Designing a minibinder for YdeE

The site on YdeE, a putative transcriptional regulator, mixes greasy methionine and tryptophan side chains with charged groups and loop backbone. A binder has to cover the hydrophobic surface while offering partners to the polar groups it shields from water.

Target sequence: MQLQLIQQIRTNNFDDEQVMDKIKTMWQEASKELTEHTSDIYGVYYDYESDYKGDYSLGVGILGDETPVIAISPSENYKVFPVDHKDEQGIMKAWSKIWKLEEEGTLHRVYTVDFEKYAPNGEIEIHIAVKE

Starting binder, 83 residues: SIYTKELFNLLLRQKVKYTLLARIDHLLKENTKESKKKALNVAKHGISVIKEVVEQVPEVPMTDADKEFIQYAKDLIKELEGQ

Folding the sequences together gives this model.
């Protein structure tokens, strides 16, 4: 699968004082470029320095091959976390669950490429790259 | 499409709130004069960012979760400024 990036940032959730402004601006600019887009849209997490506490890159992507492109190997193993899109806290709860499972040792993340998939019908999934 | 824009706006609200809450929790656990001052600034900034995000798509008003976050941040600001 190839994801063409529309917008991208480099940040850290805990150490970057500008993380909120960067995330806000990235999605605002991506929204302007995607006004006519009718297919799936992706939030792409890549170039991890370490685990979820470290520096990472975040992009907004669509299916396509125009550079910059993030390639997701067909051999990469993913655990899929469905998100209740009717829950105002659904994405937050899903990420909290992922982080808790990792800290407990029951989710073995490999930190290659993770992504959120936003379907046009409102369905949301979080895909986490795992050892198995 | 307009429904994709509204969905992304609600998504962005969650990402902003979650990241700000995680930062505030981390800073308050450090429990130093400096970390509390940073938490105060993060709380003030968080209110501003959420309001800006909500204003971008006026068709989707503040949710109960947005109001709860703003109230939490205001209460925290009052507590920290009163120390």

All structures and outcomes here are computed, and none has been confirmed by experiment. Each mutant carries replacements in the binder and is compared with the incumbent, the best design so far, from which it is made.

After Leu20Tyr, does predicted binding go down?

Prediction: Yes, it goes down. Both side chains reach from the binder's first helix to target Met20, so the larger ring may fit that spot less comfortably. The starting design remains the incumbent.

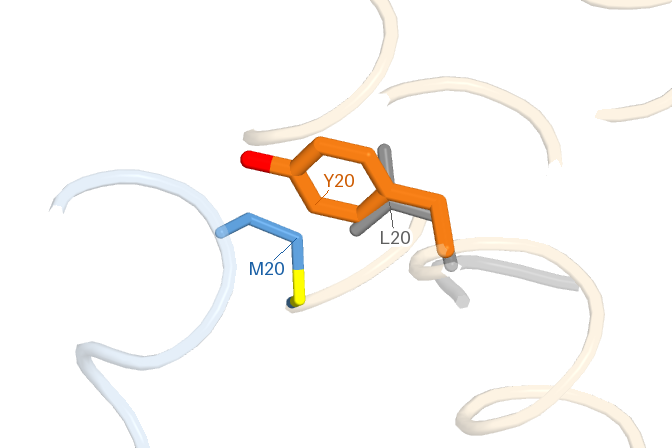
Leu20Tyr beside target Met20, with the old side chain gray, the new one orange and the target blue. Throughout, dashed lines are the polar contacts of just the one model drawn; the description keeps to bonds found in a majority of the models.

Say whether Arg23Lys hurts or helps modelled binding.

Prediction: Neither. Arginine, in the first helix, hydrogen-bonds to the backbone of target Phe14 and Asp16. Lysine keeps the charge and the Asp16 bond and rests against Phe14, apparently an even trade. Arginine stays.

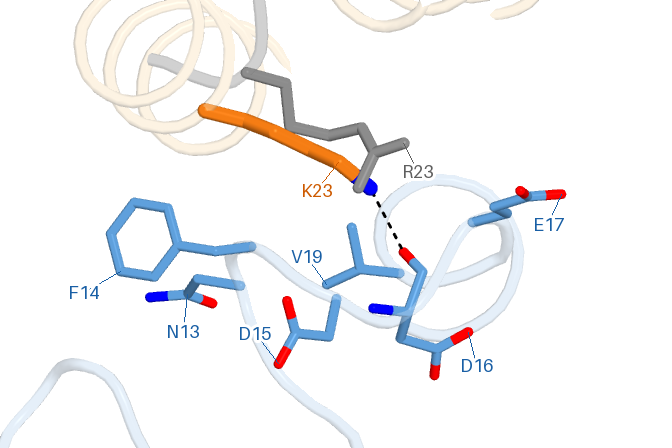
Arg23Lys with target Asn13, Phe14 and Asp16.

What is the expected affinity change for Leu20Arg?

Prediction: A large decrease, so it is dropped. Leucine lies against target Met20, whereas the mutant cannot be placed reliably on the target. A long, charged side chain plausibly suits this hydrophobic spot poorly.

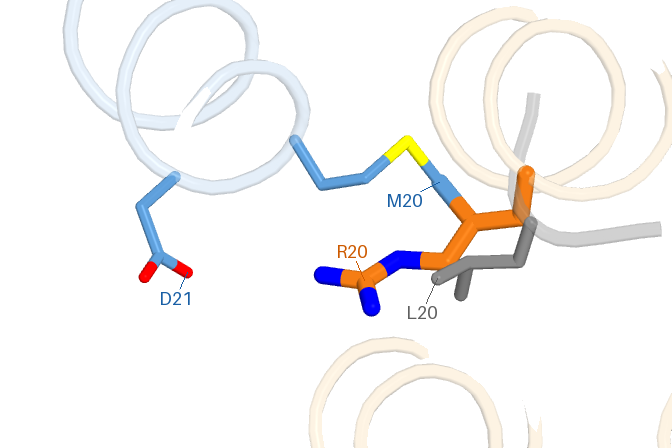
Leu20Arg near target Met20 and Asp21.

Is Lys15Leu harmful or helpful?

Prediction: Neither, apparently. Leucine keeps this first-helix position against target Trp27 but gives up a salt bridge to target Glu116 and a hydrogen bond to target Tyr45. Those polar links may only just repay the cost of stripping water from lysine. The incumbent stands.

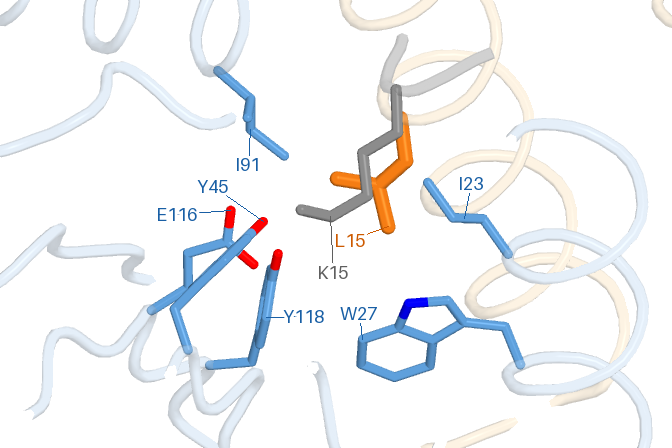
Lys15Leu among target Trp27, Tyr45 and Glu116.

Does Thr19Ile weaken predicted binding?

Prediction: No, binding looks unaffected. Threonine, in the first helix, meets target Val19 and Met20. Isoleucine is greasier but meets only Val19, and it is not adopted.

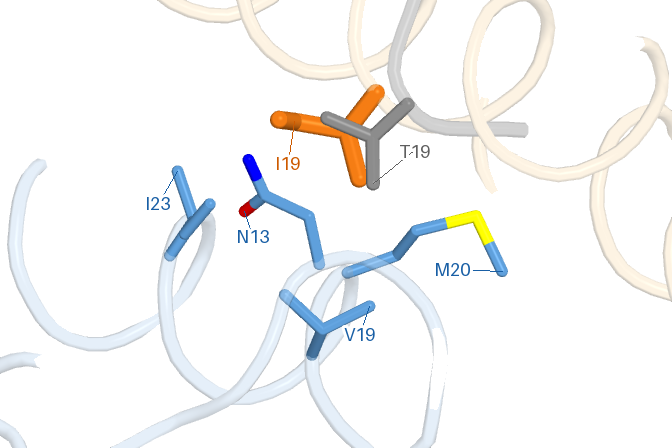
Thr19Ile with target Val19, Met20 and Ile23.

State whether Glu52Asp with Ala65Gln is favourable or unfavourable.

Prediction: Neither; the pair looks neutral. In the second helix, the shorter aspartate preserves the salt bridge to target Lys24 but loses the packing. In the third, glutamine retains a backbone hydrogen bond to target Glu88 and adds packing against it and neighbouring Gln89. Neither is carried forward.

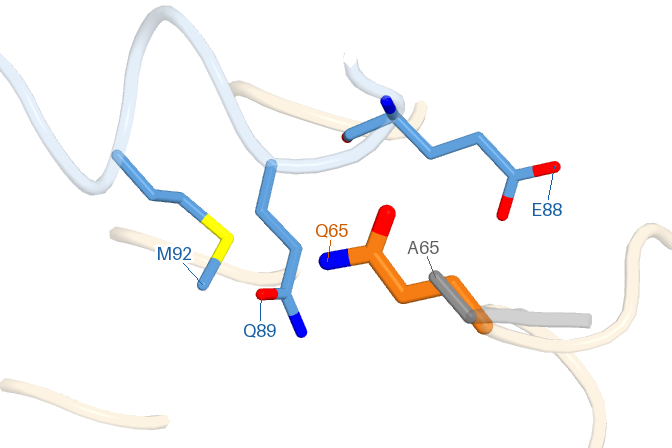
Ala65Gln beside target Glu88, Gln89 and Met92.

After Leu20Ala, does predicted binding go down?

Prediction: No, it goes up sharply, and this mutant becomes the incumbent. Alanine only grazes target Met20, while binder His45 now settles against that methionine and binder Lys15 reaches target Ile23. Since tyrosine and arginine both do worse than leucine, a small residue probably relieves crowding.

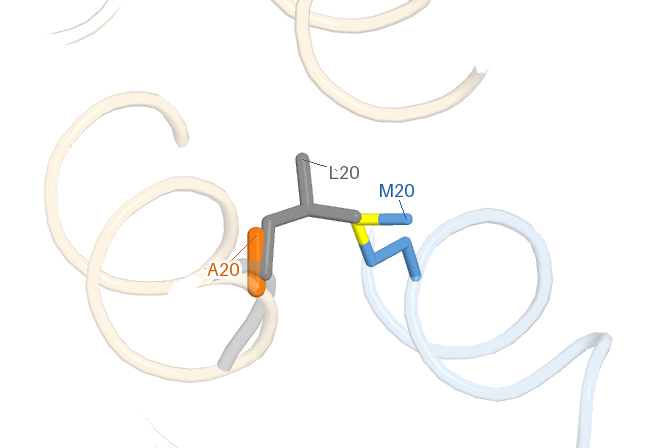
Leu20Ala next to target Met20.

Say whether Tyr3Glu hurts or helps modelled binding.

Prediction: Neither. In the incumbent, this loop tyrosine lies along the target from His37 to Ile41 and hydrogen-bonds to the backbone of target Ser39 and Tyr118. Glutamate makes no lasting contact, so the contacts leave the tie unexplained. Tyrosine stays.

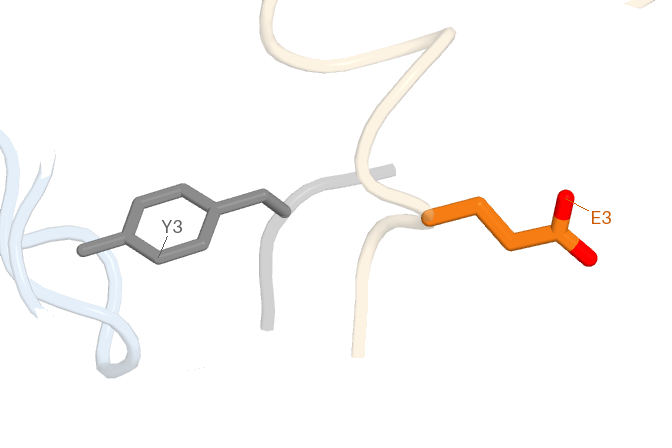
Tyr3Glu, with the old binder overlaid on the new pose and no target residue close enough to draw.

What is the expected affinity change for Phe8Asn with Lys15Tyr?

Prediction: A large decrease, and both are dropped. Binder Phe8, in the first helix, covers target Trp27, Ser31, Leu34 and Ile41; asparagine hydrogen-bonds to the first two but abandons the others. Tyrosine at 15 trades the salt bridge for hydrogen bonds to target Glu116 and Tyr118. Lost hydrophobic burial is a likely cause, though neither replacement is tested alone.

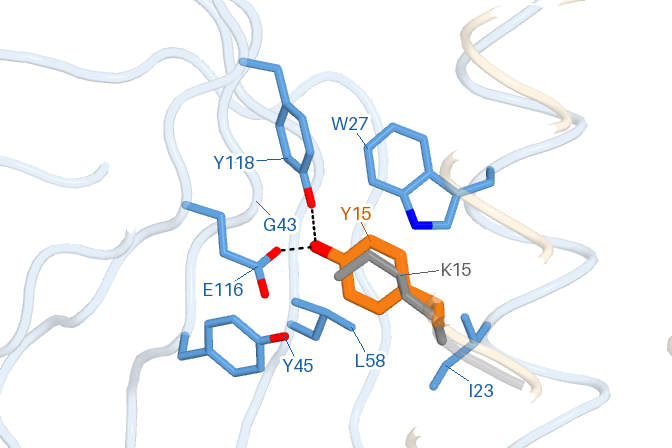
Lys15Tyr among target Ile23, Trp27, Glu116 and Tyr118.

Is Gln14Glu harmful or helpful?

Prediction: Neither, apparently. This first-helix glutamine hydrogen-bonds to the backbone of target Ile91, and glutamate extends the bonding to Gly90 and Met92 on either side. Losses elsewhere, including binder Thr63's hold on target Glu88, may cancel the gain. Glutamine stays.

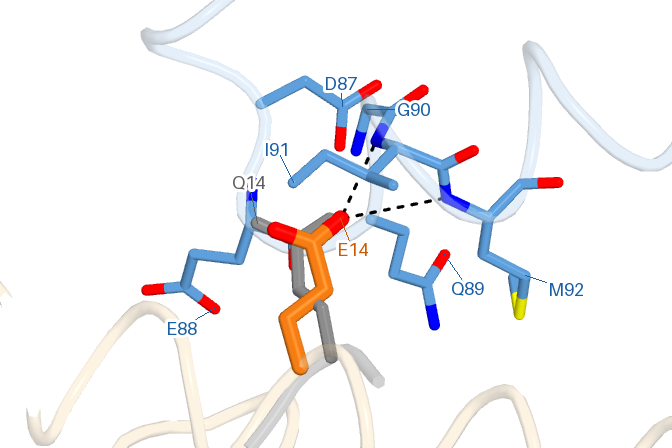
Gln14Glu beside the target stretch from Asp87 to Met92.

Does Val53Leu weaken predicted binding?

Prediction: No, it looks unchanged. Either aliphatic side chain leans from the second helix onto target Lys24, and the extra carbon seems tolerated. Valine is retained.

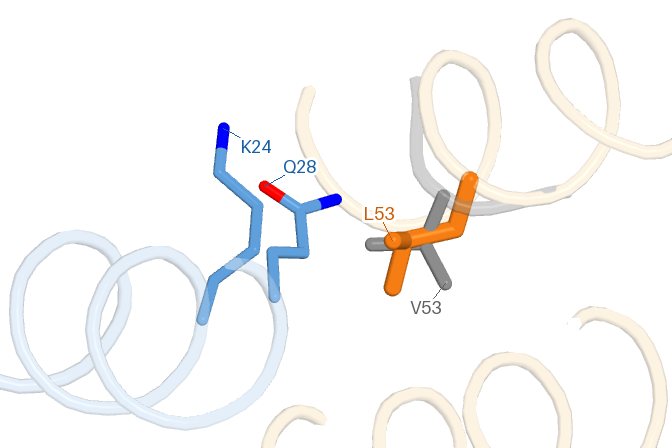
Val53Leu with target Lys24 and Gln28.

State whether Val53Tyr is favourable or unfavourable.

Prediction: Strongly unfavourable, so valine stays. Tyrosine still meets target Lys24, but binder Asp64 now lies near the like charge of target Glu88. The ring may shift the binder in a way the smaller leucine does not.

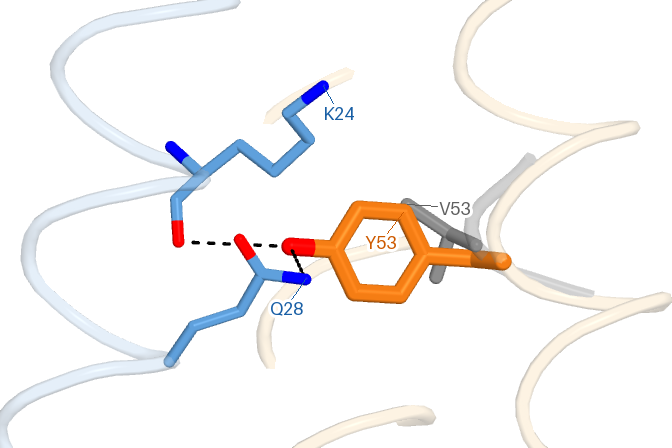
Val53Tyr with target Lys24 and Gln28.

After Tyr18Phe, does predicted binding go down?

Prediction: No, it goes up, giving a new incumbent. This first-helix ring keeps target Met92, Trp95 and Trp99 and adds Ser96, while binder Gln14 and Lys17 also reach that methionine. Shedding the hydroxyl probably suits this largely nonpolar patch.

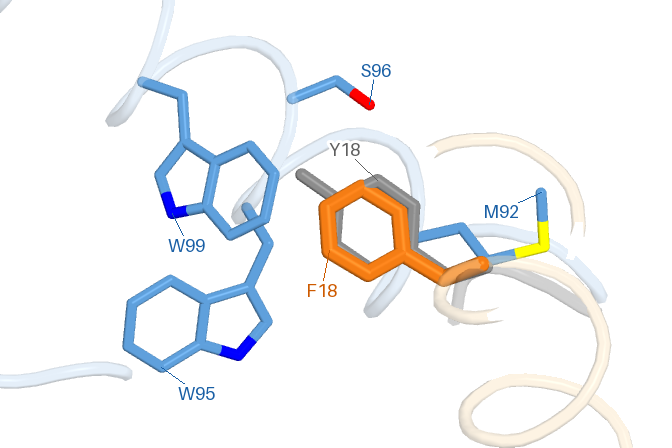
Tyr18Phe against target Met92, Trp95, Ser96 and Trp99.

Say whether Leu7Tyr with Val16Leu hurts or helps modelled binding.

Prediction: It helps, and both first-helix replacements join the incumbent. Where valine reaches only target Met20, leucine also spans Ile23 and Lys24 on the same target helix. Position 7 goes from no lasting contact to brushing target Tyr118. Fuller hydrophobic packing is a plausible reason, but the credit belongs to the pair.

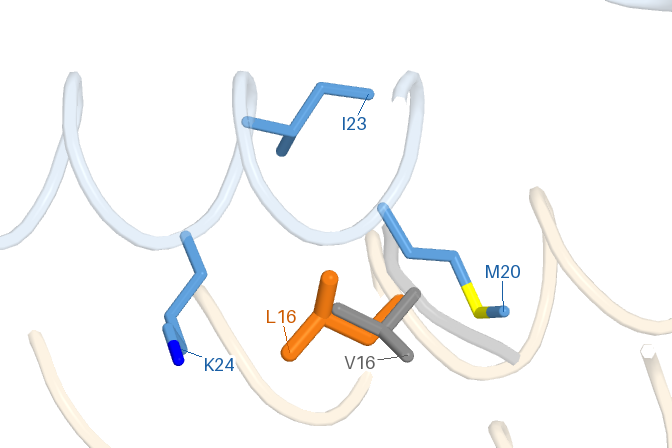
Val16Leu with target Met20, Ile23 and Lys24.

What is the expected affinity change for Ala20Arg with Glu68Lys?

Prediction: A decrease, so neither is kept. Arginine presses on target Met20, and binder Thr19 loses target Val19, Met20 and Ile23. In the third helix, position 68 gives up only a glancing contact with target Gln89. Renewed crowding at 20 would fit the earlier mutants, although the charge reversal may contribute.

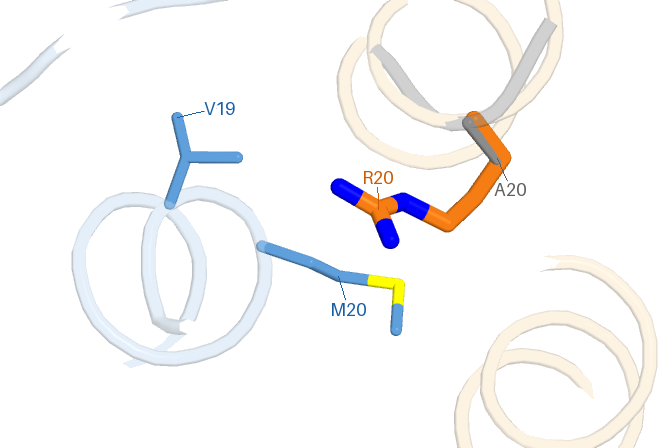
Ala20Arg beside target Val19 and Met20.

Is Leu11Arg harmful or helpful?

Prediction: Neither, apparently. This first-helix leucine sits against target Trp27 and Tyr118. Arginine instead reaches target Ile124 and hydrogen-bonds to the backbone of target His85, perhaps making up for what is lost. Leucine stays.

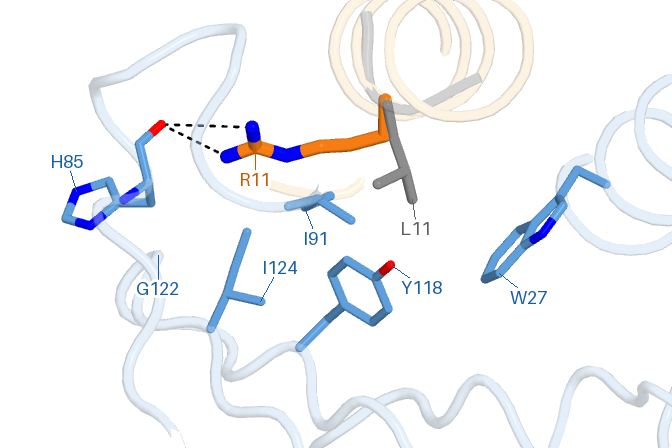
Leu11Arg among target Trp27, His85, Tyr118 and Ile124.

Does Tyr3Ala weaken predicted binding?

Prediction: Yes, it does, and tyrosine is retained. Alanine forfeits packing against target His37, Ile41 and Pro120, along with hydrogen bonds to the target backbone. Yet glutamate loses similar contacts without penalty in an earlier incumbent, so that loss alone is an incomplete explanation.

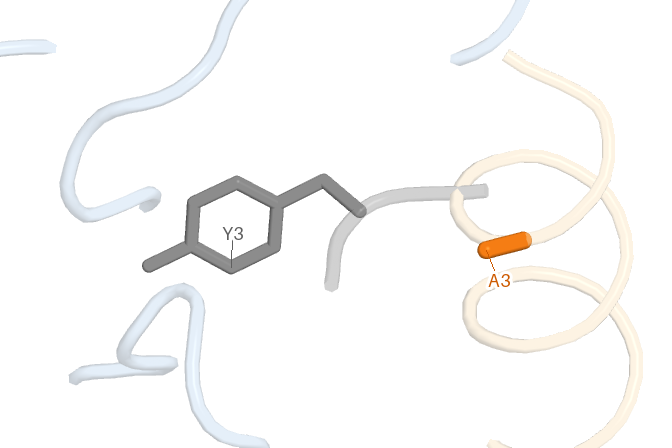
Tyr3Ala, with the old binder overlaid on the new pose and no target residue close enough to draw.

State whether Gln56Thr is favourable or unfavourable.

Prediction: Neither; it looks neutral. Glutamine hydrogen-bonds from the second helix to target Gln28, which the shorter threonine scarcely reaches. Water may serve about as well as that bond. The incumbent stands.

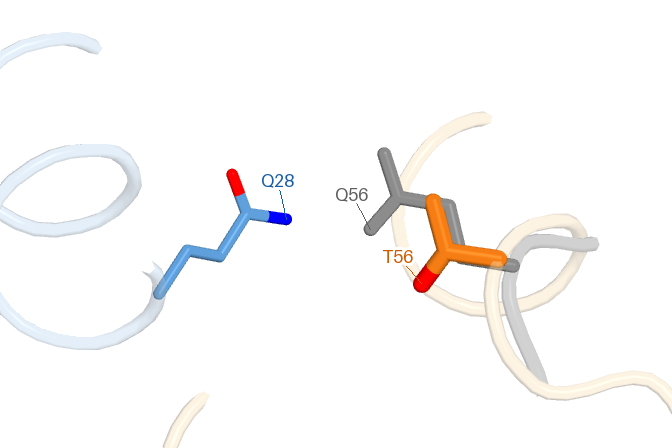
Gln56Thr near target Gln28.

After Lys38Arg, does predicted binding go down?

Prediction: No, it stays level. Arginine turns a faint contact between the second helix and target Glu17 into a salt bridge, but competition from water may limit its worth. Lysine stays.

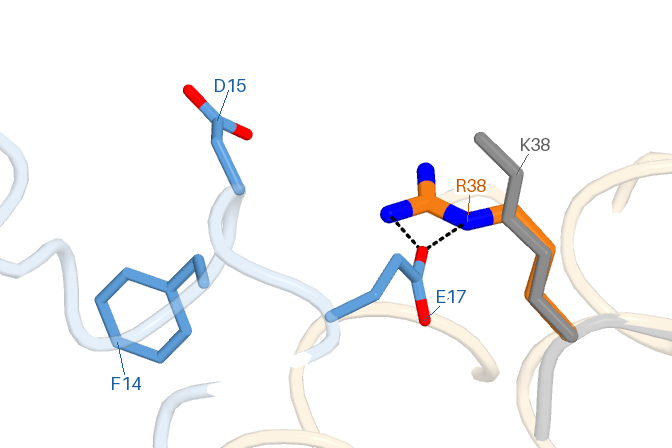
Lys38Arg with target Phe14, Asp15 and Glu17.

The best design overall carries Leu7Tyr, Val16Leu, Tyr18Phe and Leu20Ala. Its interface is confidently modelled, and its predicted binding is far better than that of the start.

Final sequence: SIYTKEYFNLLLRQKLKFTALARIDHLLKENTKESKKKALNVAKHGISVIKEVVEQVPEVPMTDADKEFIQYAKDLIKELEGQ

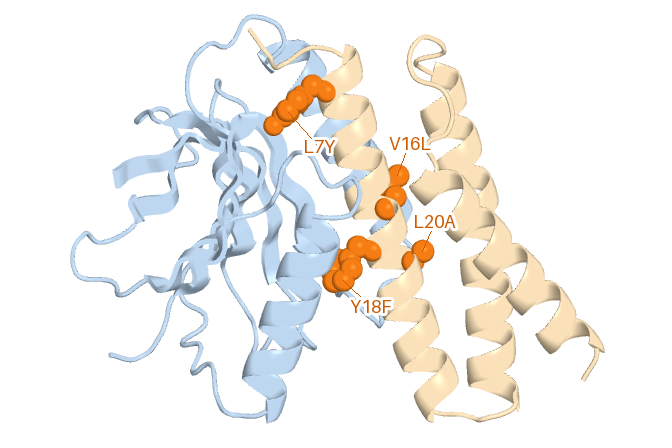
The whole final complex, with the target pale blue, the binder pale orange and side chains that differ from the start as orange spheres.

The predictions favour a binder whose first helix lays well-fitted hydrophobic side chains across YdeE. Binder Phe8 and Leu12 cover the region around target Trp27, and binder Phe18 meets target Met92, Trp95 and Trp99, where it outdoes tyrosine. Binder Leu16, favoured together with Tyr7, spans target Met20, Ile23 and Lys24. Size matters most clearly at binder position 20, where alanine is preferred, and at 53, which accepts valine or leucine.

Polar contacts look more negotiable, since the binder tolerates changes to them at positions 14, 15, 23, 38, 52 and 56. The predictions argue against bulk at binder position 20, tyrosine at 53, alanine at 3, and asparagine at 8 combined with tyrosine at 15.